Editing an antibody Fv against an NtrC family response regulator

The target was a DNA-binding response regulator of the NtrC family from Rhizobiaceae, possibly just one domain of it. The site ran along a strand and spread onto neighbouring loops and helices.

This was the target sequence: MYKRTVLIVEDDLLIRMVLADTLADEGYNVIEAGTVLEAVAVLGRRKIDAVITDVDMPGGLSGLDLARMISSSDMKVPVIITSGGSIVAPEELPSDAVFMPKPYGMNAISAMVGEMTAAETRKMAS

This was the starting antibody Fv: VH: EVQLVQSGAEVKKPGESLKISCKGSGYTSTLYYIGWVRQMPGKGLEWMGMISLLDSNTRYSPSFQGQVTISADKSITTAYLQWSSLKASDTAMYYCARESLRGKELRKFPWGQGTLVTVSS VL: DIVMTQTPLSSPVTLGQPASISCRSSQSLESRYGGNSLSWLQQRPGQPPRLLIYKVSDRASGVPDRFSGSGAGTDFTLKISRVEAEDVGVYYCMQRLYESWTFGGGTKVEIK

Here is the predicted structure of the unmutated complex.
């Protein structure tokens, strides 16, 4: 079975709903979180195949904090980091992270998720 | 191996148009930016702009905004740098370089071999 | 806009001796997310630039350990512990952002 689960970490309800609908239409299971702390709780309870997180999140923790927590753990979960207003350097990305600047089209973010999860599928098959 | 192969040297006259290319090989992913850099004879490196292979989103240095056009054909992993009307002051070596959107590729920052553009009357 | 100033402009060095190159930025390169982001490039005569150092101090793939980087904030240094003939060229500091790239003016290293 290859139906992948994606965790979306985004505090803007409209953006989160549109992204969730897009990924669900492409065959992903989707879980949503409005804060980094909610995302951590989900990661502790569910097998997650990819995370999409905004870098600037409410509640004191950034999407980069989340990505670093995932990278330093035994979880090998790819993370897409998005940013609309904050400047991000490539050197700030943990090894399992990929950067996607806002504004992004739904086709672009969906393609990025596809590339990240396809690479893991190919790696597992060999 | 990842390689960026640029089009060959060009000799042009002022006022002529030109489009040079940067073709990537050894990868098929679109999770990259291609940046263009000018190096005038005997001078340092100047960033001109860059383009996302994923969505063609383009950024220009203020010094080059309106002076050149950066474009891409992601189906062949190729970026382009284009002038509508060359000036003698455009005589320089032009490099492309690939920046990754992936954290795990930070140890790599591949550059093309360069394209020498000579603009003279 | 960030301006990065390198010193010296030229560094003639006896073979086997150390070299030290400074890069100073007009603004702190410290990220609001907790890191300094500075890279060093090498350009050998007649060749394109190549990455030597990223994240201030991490060596890129295939870079020998005689190259080391250090610094924080506005002041950064590249050191070559024992200069070899193949190290002749121009060295650039660089800030790499997804929004833009900024280069220092370059430092020429040559054998005297």
């Amino acid at each position: 079975m290859y139906k992948r689960t994606v965790l979306i970490v985004e505090d803007d309800l409209l953006i989160r709903m549109v992204l969730a609908d897009t990924l669900a239409d492409e065959g992903y299971n989707v879980i949503e979180a409005g804060t980094v702390l909610e995302a951590v709780a989900v990661l502790g309870r569910r097998k997650i195949d990819a995370v999409i997180t905004d870098v600037d999140m409410p509640g004191g923790l950034s999407g980069l904090d989340l990505a670093r927590m995932i990278s330093s753990s035994d979880m090998k979960v790819p993370v897409i980091i998005t940013s609309g207003g904050s400047i991000v350097a490539p050197e700030e990305l943990p090894s399992d992270a990929v950067f996607m600047p806002k504004p992004y089209g739904m086709n672009a973010i969906s393609a990025m998720v596809g590339e990240m999860t396809a690479a893991e599928t190919r790696k597992m098959a060999s | 191996e990842v390689q960026l192969v640029q089009s060959g040297a060009e000799v042009k006259k002022p006022g002529e148009s030109l489009k040079i290319s940067c073709k990537g090989s050894g990868y098929t992913s679109t999770l990259y930016y291609i940046g263009w850099v000018r190096q005038m004879p005997g001078k340092g490196l100047e960033w001109m702009g860059m383009i996302s292979l994923l969505d063609s989103n383009t950024r220009y240095s203020p010094s080059f905004q309106g002076q050149v056009t950066i474009s891409a054909d992601k189906s062949i992993t190729t970026a382009y740098l284009q002038w509508s009307s060359l000036k003698a002051s455009d005589t320089a070596m032009y490099y492309c370089a690939r920046e990754s959107l992936r954290g795990k590729e930070l140890r790599k920052f591949p550059w093309g071999q360069g394209t020498l553009v000579t603009v003279s009357s | 806009d960030i301006v990065m100033t390198q010193t010296p402009l030229s560094s003639p060095v006896t073979l086997g001796q150390p070299a030290s190159i400074s890069c100073r930025s007009s603004q702190s390169l410290e990220s609001r997310y907790g890191g300094n982001s500075l890279s060093w490039l090498q350009q050998r005569p007649g060749q394109p630039p190549r990455l030597l150092i990223y994240k201030v101090s991490d060596r890129a793939s295939g870079v020998p350990d005689r190259f080391s980087g250090s610094g924080a904030g506005t002041d950064f240094t590249l050191k070559i512990s024992r200069v070899e003939a193949e190290d002749v060229g121009v060295y650039y500091c660089m800030q790499r952002l997804y929004e833009s790239w900024t280069f220092g003016g370059g430092t020429k290293v040559e054998i005297k």

Nothing was measured here: every structure and every outcome came from computational prediction. Binder residues carry H: or L: for the heavy or light chain, numbered sequentially along each, and residues without a prefix belong to the target. Each step began from the best design so far, the parent.

At the start, the third heavy-chain loop made backbone hydrogen bonds with Ser95, Ala97 and Phe99. The first heavy-chain loop reached Met112 and Glu115, while the light chain covered much of Ser86 through Leu93.

The first step changed L: serine 37 to valine, and the call was that predicted binding stayed flat. In the first light-chain loop, serine had rested against Glu91. The branched valine also reached Ala89 and Glu92, but touching more of the target brought no evident benefit, and serine stayed.

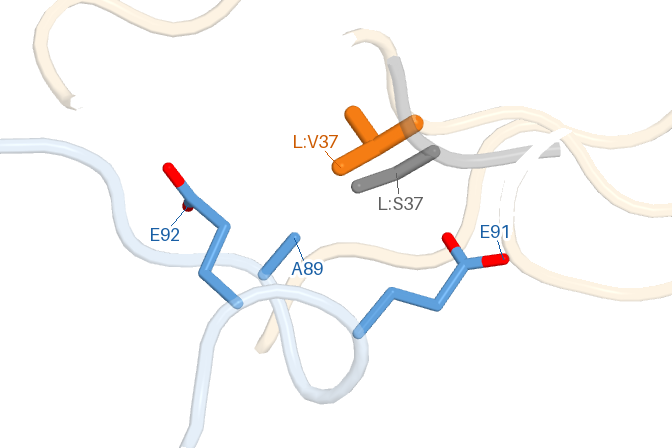
L: serine 37 to valine beside Ala89, Glu91 and Glu92, with the old side chain gray, the new one orange and target residues blue. Throughout, dashed lines are the polar contacts of just the one model drawn; the text goes by what most predictions agree on, which may be fewer bonds.

With L: tyrosine 98 to arginine introduced, the modelled affinity fell. This tyrosine, in the third light-chain loop, had lain against Ala89, Pro90, Leu93 and Phe99 and made a backbone hydrogen bond with Val88. Arginine only grazed Ile87. A flexible, charged chain was probably a poor substitute for a ring on this nonpolar patch.

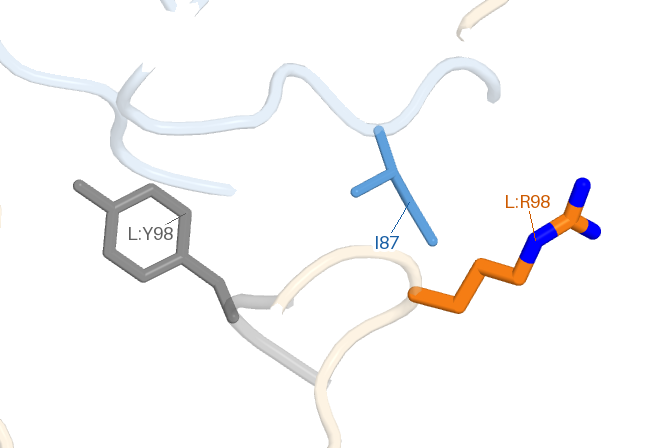
L: tyrosine 98 to arginine near Ile87, with the old binder laid onto the new pose.

Applied to the same parent, L: tyrosine 54 to leucine was predicted to harm binding. The framework tyrosine had leaned on Glu91, which the shorter leucine hardly reached. Several heavy-chain contacts rearranged too, so the ring may have helped seat the binder.

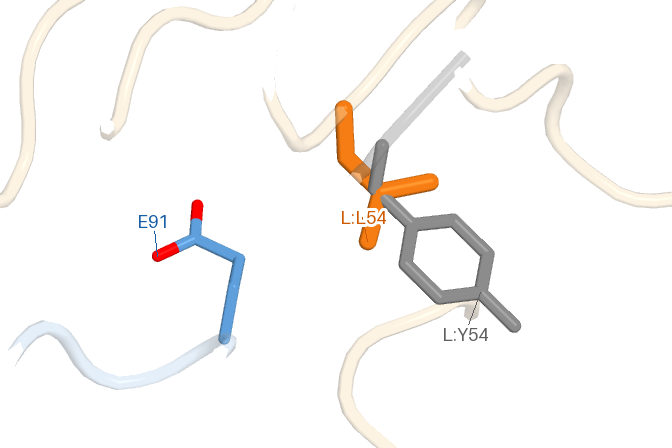
L: tyrosine 54 to leucine beside Glu91.

The variant carrying L: arginine 96 to phenylalanine was expected to associate far less readily than the parent. It yielded no reliable pose, although the arginine, in the third light-chain loop, had merely brushed Ala89, Pro90 and Glu91. Those contacts did not explain the loss; perhaps its charge or its support of the loop mattered.

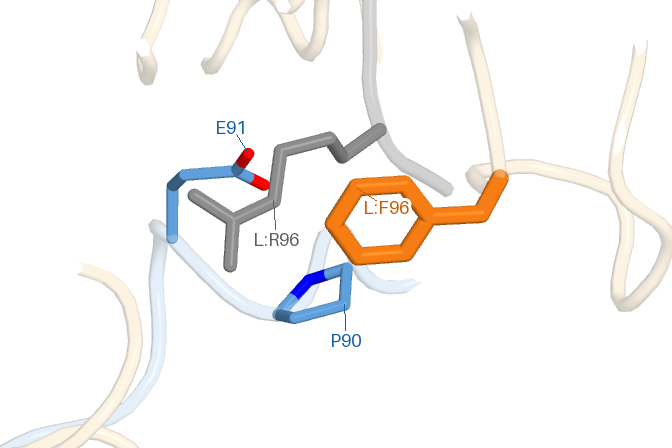
L: arginine 96 to phenylalanine near Pro90 and Glu91.

Against the parent, H: glycine 103 to leucine with L: tyrosine 98 to threonine came out far worse in predicted binding. The glycine, in the third heavy-chain loop, had paired its backbone with Ala97, and the tyrosine had covered the nonpolar patch. Now the binder could not be placed with confidence, and either edit could have been responsible.

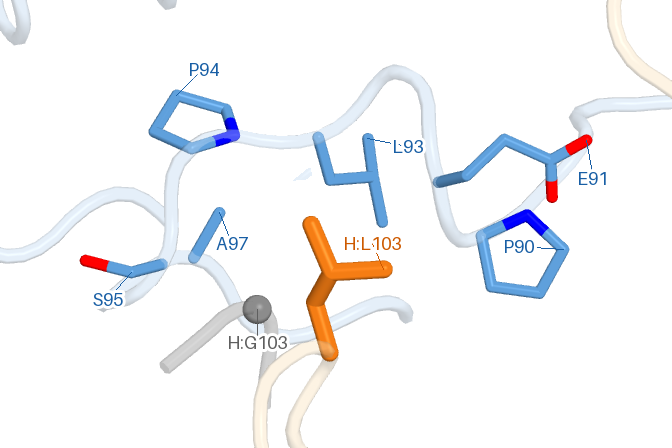
H: glycine 103 to leucine, with Pro90, Leu93, Ser95 and Ala97 among the residues drawn.

For H: glycine 103 to asparagine with L: tyrosine 98 to leucine, the call was that computed binding went sharply down. Again no dependable pose emerged. Glycine fits tight spaces and unusual backbone angles, which might explain trouble with polar and nonpolar replacements alike, but both variants also lacked the tyrosine ring. The starting design remained the parent.

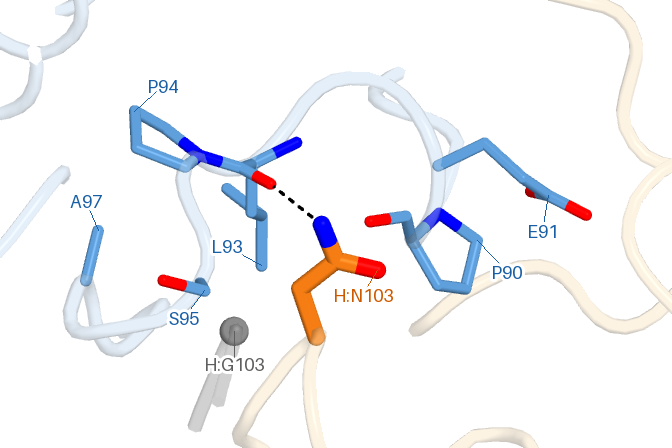
H: glycine 103 to asparagine, shown with Pro90, Leu93, Ser95 and Ala97.

With H: glutamate 99 to glutamine introduced, predicted affinity rose, and this became the parent. This residue of the third heavy-chain loop loosened its contact with Pro90, and H:Leu101 stopped resting on Phe99, while L:Ser37 gained a hydrogen bond to Glu91. Glutamine has a similar shape but no charge, so the gain plausibly came from less repulsion near the acidic Glu91 and Glu92.

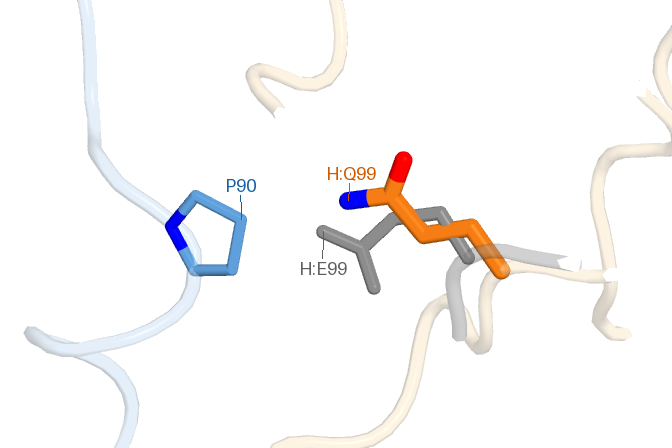
H: glutamate 99 to glutamine beside Pro90.

Applied to this new parent, H: tyrosine 33 to phenylalanine was predicted to benefit binding, and it was kept. In the first heavy-chain loop, tyrosine had scarcely met Pro101, whereas phenylalanine settled against it, as did H:Leu101. H:Asn57 and H:Arg59 gained hydrogen bonds to the backbones of Pro103 and Lys102, respectively, though L:Tyr33 lost one to Ser86. Removing the hydroxyl apparently allowed a closer fit around the nonpolar proline.

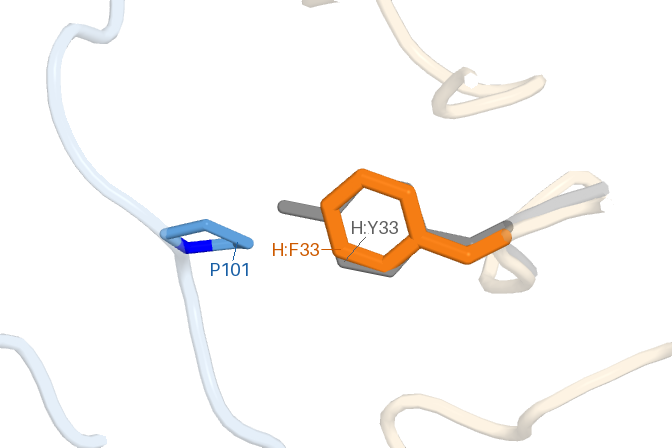
H: tyrosine 33 to phenylalanine beside Pro101.

The variant combining H: lysine 104 to tyrosine with L: arginine 96 to phenylalanine was expected to associate much less readily than the parent. The lysine's packing and backbone hydrogen bond with Ser95 were lost, along with a salt bridge from H:Arg102 to Glu115. The light-chain position only skimmed Pro90 before and after, but that edit had already been damaging alone, so the tyrosine's share was unclear.

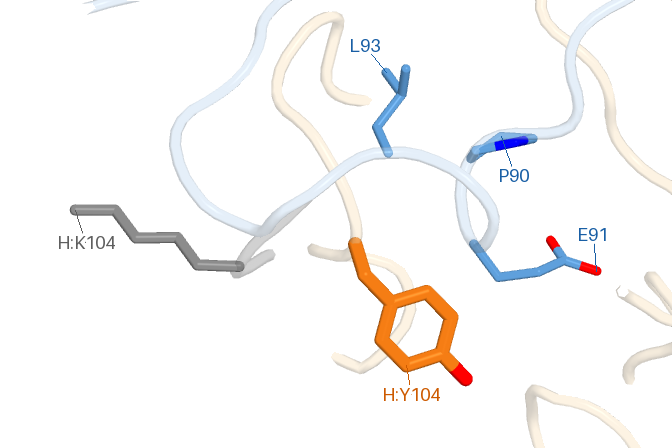
H: lysine 104 to tyrosine near Pro90, Glu91 and Leu93, with the old binder laid onto the new pose.

Compared with the parent, H: serine 52 to leucine with L: tyrosine 33 to phenylalanine gave better predicted binding, and both were carried forward. In the second heavy-chain loop, serine had made no lasting contact, while leucine reached Pro101. In the first light-chain loop, the ring stayed against Val55, Leu64, Ser86 and Glu92, but the residue gave up hydrogen bonds to Asp56 and Glu92. Either edit may have improved the nonpolar fit; neither was tested alone.

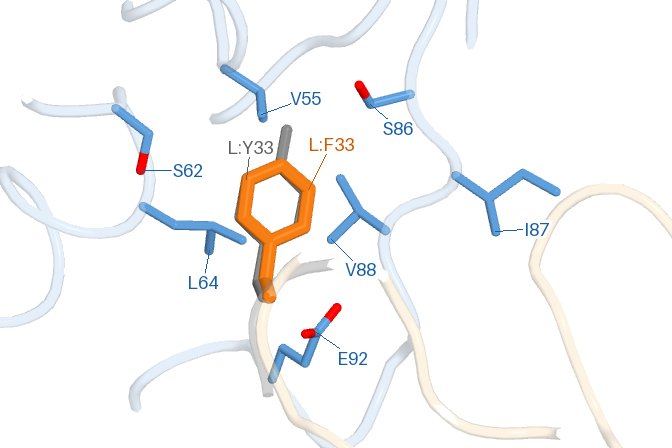
L: tyrosine 33 to phenylalanine among Val55, Leu64, Ser86 and Glu92.

For H: isoleucine 34 to valine, the call was that modelled binding stayed about level. Neither residue, in the first heavy-chain loop, made steady contact with the target, so trimming one carbon seemed to matter little. The parent was retained.

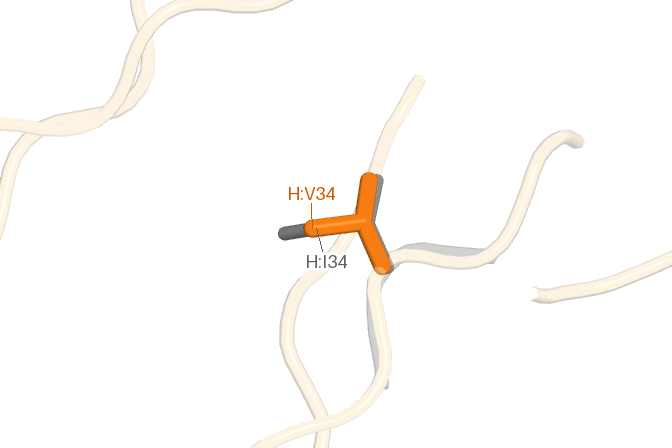
H: isoleucine 34 to valine, with no target residue close enough to draw.

With H: serine 29 to arginine and H: arginine 102 to phenylalanine introduced, computed affinity dropped. Both old residues had held Glu115, serine by a hydrogen bond from the first loop and arginine by a salt bridge from the third. The new arginine hardly touched it, while phenylalanine kept the Val98 contact and added Met116. H:Thr30 gained a hydrogen bond to Glu115, but that apparently did not compensate.

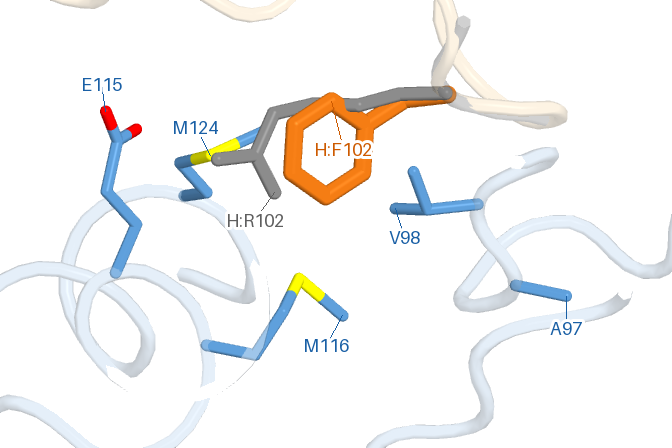
H: arginine 102 to phenylalanine near Val98, Glu115 and Met116.

Applied together, H: arginine 59 to tryptophan and H: leucine 101 to glycine were predicted to be strongly detrimental to binding. Tryptophan, in the second loop, pressed on Pro101, which arginine had only grazed. Glycine, in the third, kept the backbone bond to Phe99 but lost leucine's contact with Pro101. A gap and a floppier loop could explain this, though the bulky tryptophan may have contributed.

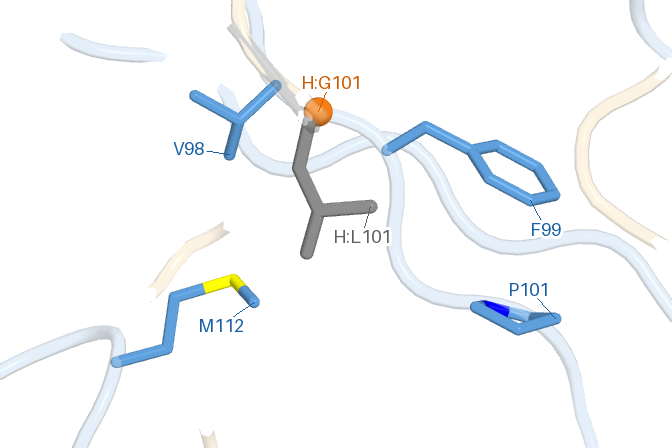
H: leucine 101 to glycine near Val98, Phe99, Pro101 and Met112.

The variant with H: leucine 54 to alanine was expected to associate less readily than the parent. From the second loop, leucine had spanned Met100 and Ala108. Alanine only just reached Ala108, and H:Leu52 came away from Pro101, suggesting that this surface needed the larger nonpolar side chain.

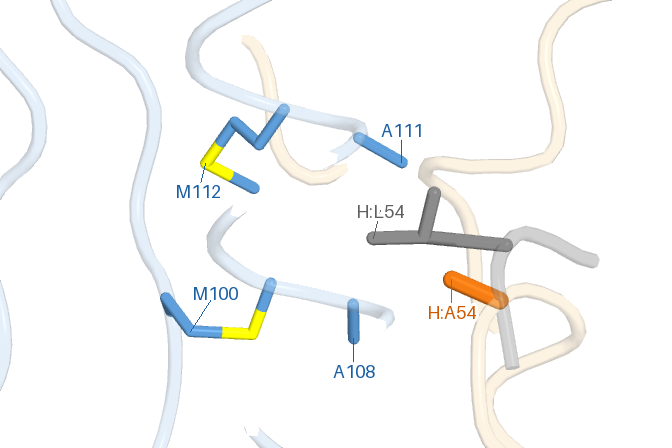
H: leucine 54 to alanine near Met100, Ala108, Ala111 and Met112.

Set against the parent, H: arginine 102 to phenylalanine with H: leucine 106 to arginine was far worse in predicted binding. Both sat in the third loop. Phenylalanine exchanged the Glu115 salt bridge for packing that extended to Ala125. Where leucine had rested on Pro90 and Glu91, arginine hydrogen-bonded to the backbones of Pro90, Leu93, Pro94 and Ala97. However, the pose shifted, taking H:Phe33 and H:Leu52 off Pro101 and H:Leu54 off Met100, which probably outweighed the new contacts.

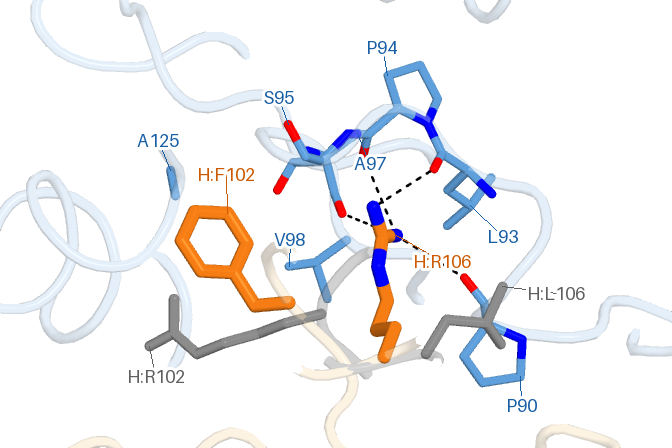
H: arginine 102 to phenylalanine and H: leucine 106 to arginine, shown with Pro90, Leu93, Ala97, Val98 and Ala125.

The best design therefore carried H: glutamate 99 to glutamine, H: tyrosine 33 to phenylalanine, H: serine 52 to leucine and L: tyrosine 33 to phenylalanine. Its predicted binding was far better than the start's, and its interface was modelled with confidence.

This was its sequence: VH: EVQLVQSGAEVKKPGESLKISCKGSGYTSTLYFIGWVRQMPGKGLEWMGMILLLDSNTRYSPSFQGQVTISADKSITTAYLQWSSLKASDTAMYYCARQSLRGKELRKFPWGQGTLVTVSS VL: DIVMTQTPLSSPVTLGQPASISCRSSQSLESRFGGNSLSWLQQRPGQPPRLLIYKVSDRASGVPDRFSGSGAGTDFTLKISRVEAEDVGVYYCMQRLYESWTFGGGTKVEIK

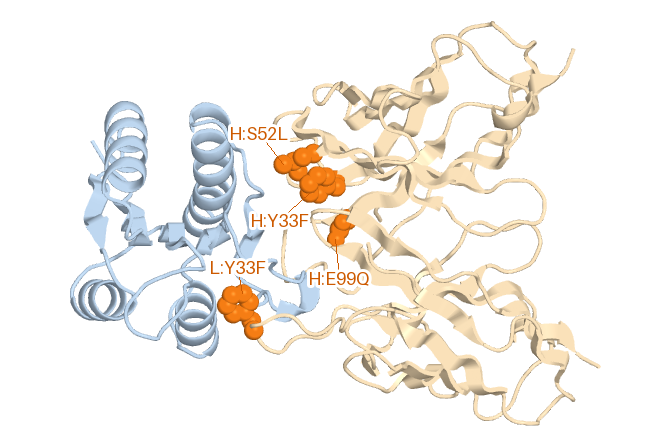
The whole final complex, with the target pale blue, the binder pale orange and the side chains that differ from the start as orange spheres.

So what did this target want? The predictions favored nonpolar side chains around Met100 and Pro101, supplied by H:Phe33, H:Leu52, H:Leu54 and H:Leu101. They favored a third heavy-chain loop whose backbone paired with Ser95, Ala97 and Phe99, with neutral H:Gln99 and H:Leu106 near Pro90. Keeping H:Gly103 small and giving Glu115 its polar partners, H:Ser29 and H:Arg102, also looked preferable, although these, like most of the leucines, were tested only in pairs.

On the light chain, the predictions favored aromatic rings, with L:Tyr98 over Pro90, Leu93 and Phe99, L:Phe33 against Val55 and Leu64, and L:Tyr54 kept in the framework. They argued against putting phenylalanine in place of L:Arg96, shrinking the large contact residues, bringing charge to the patch around Pro90, or gaining new contacts at the expense of the fit on Met100 and Pro101.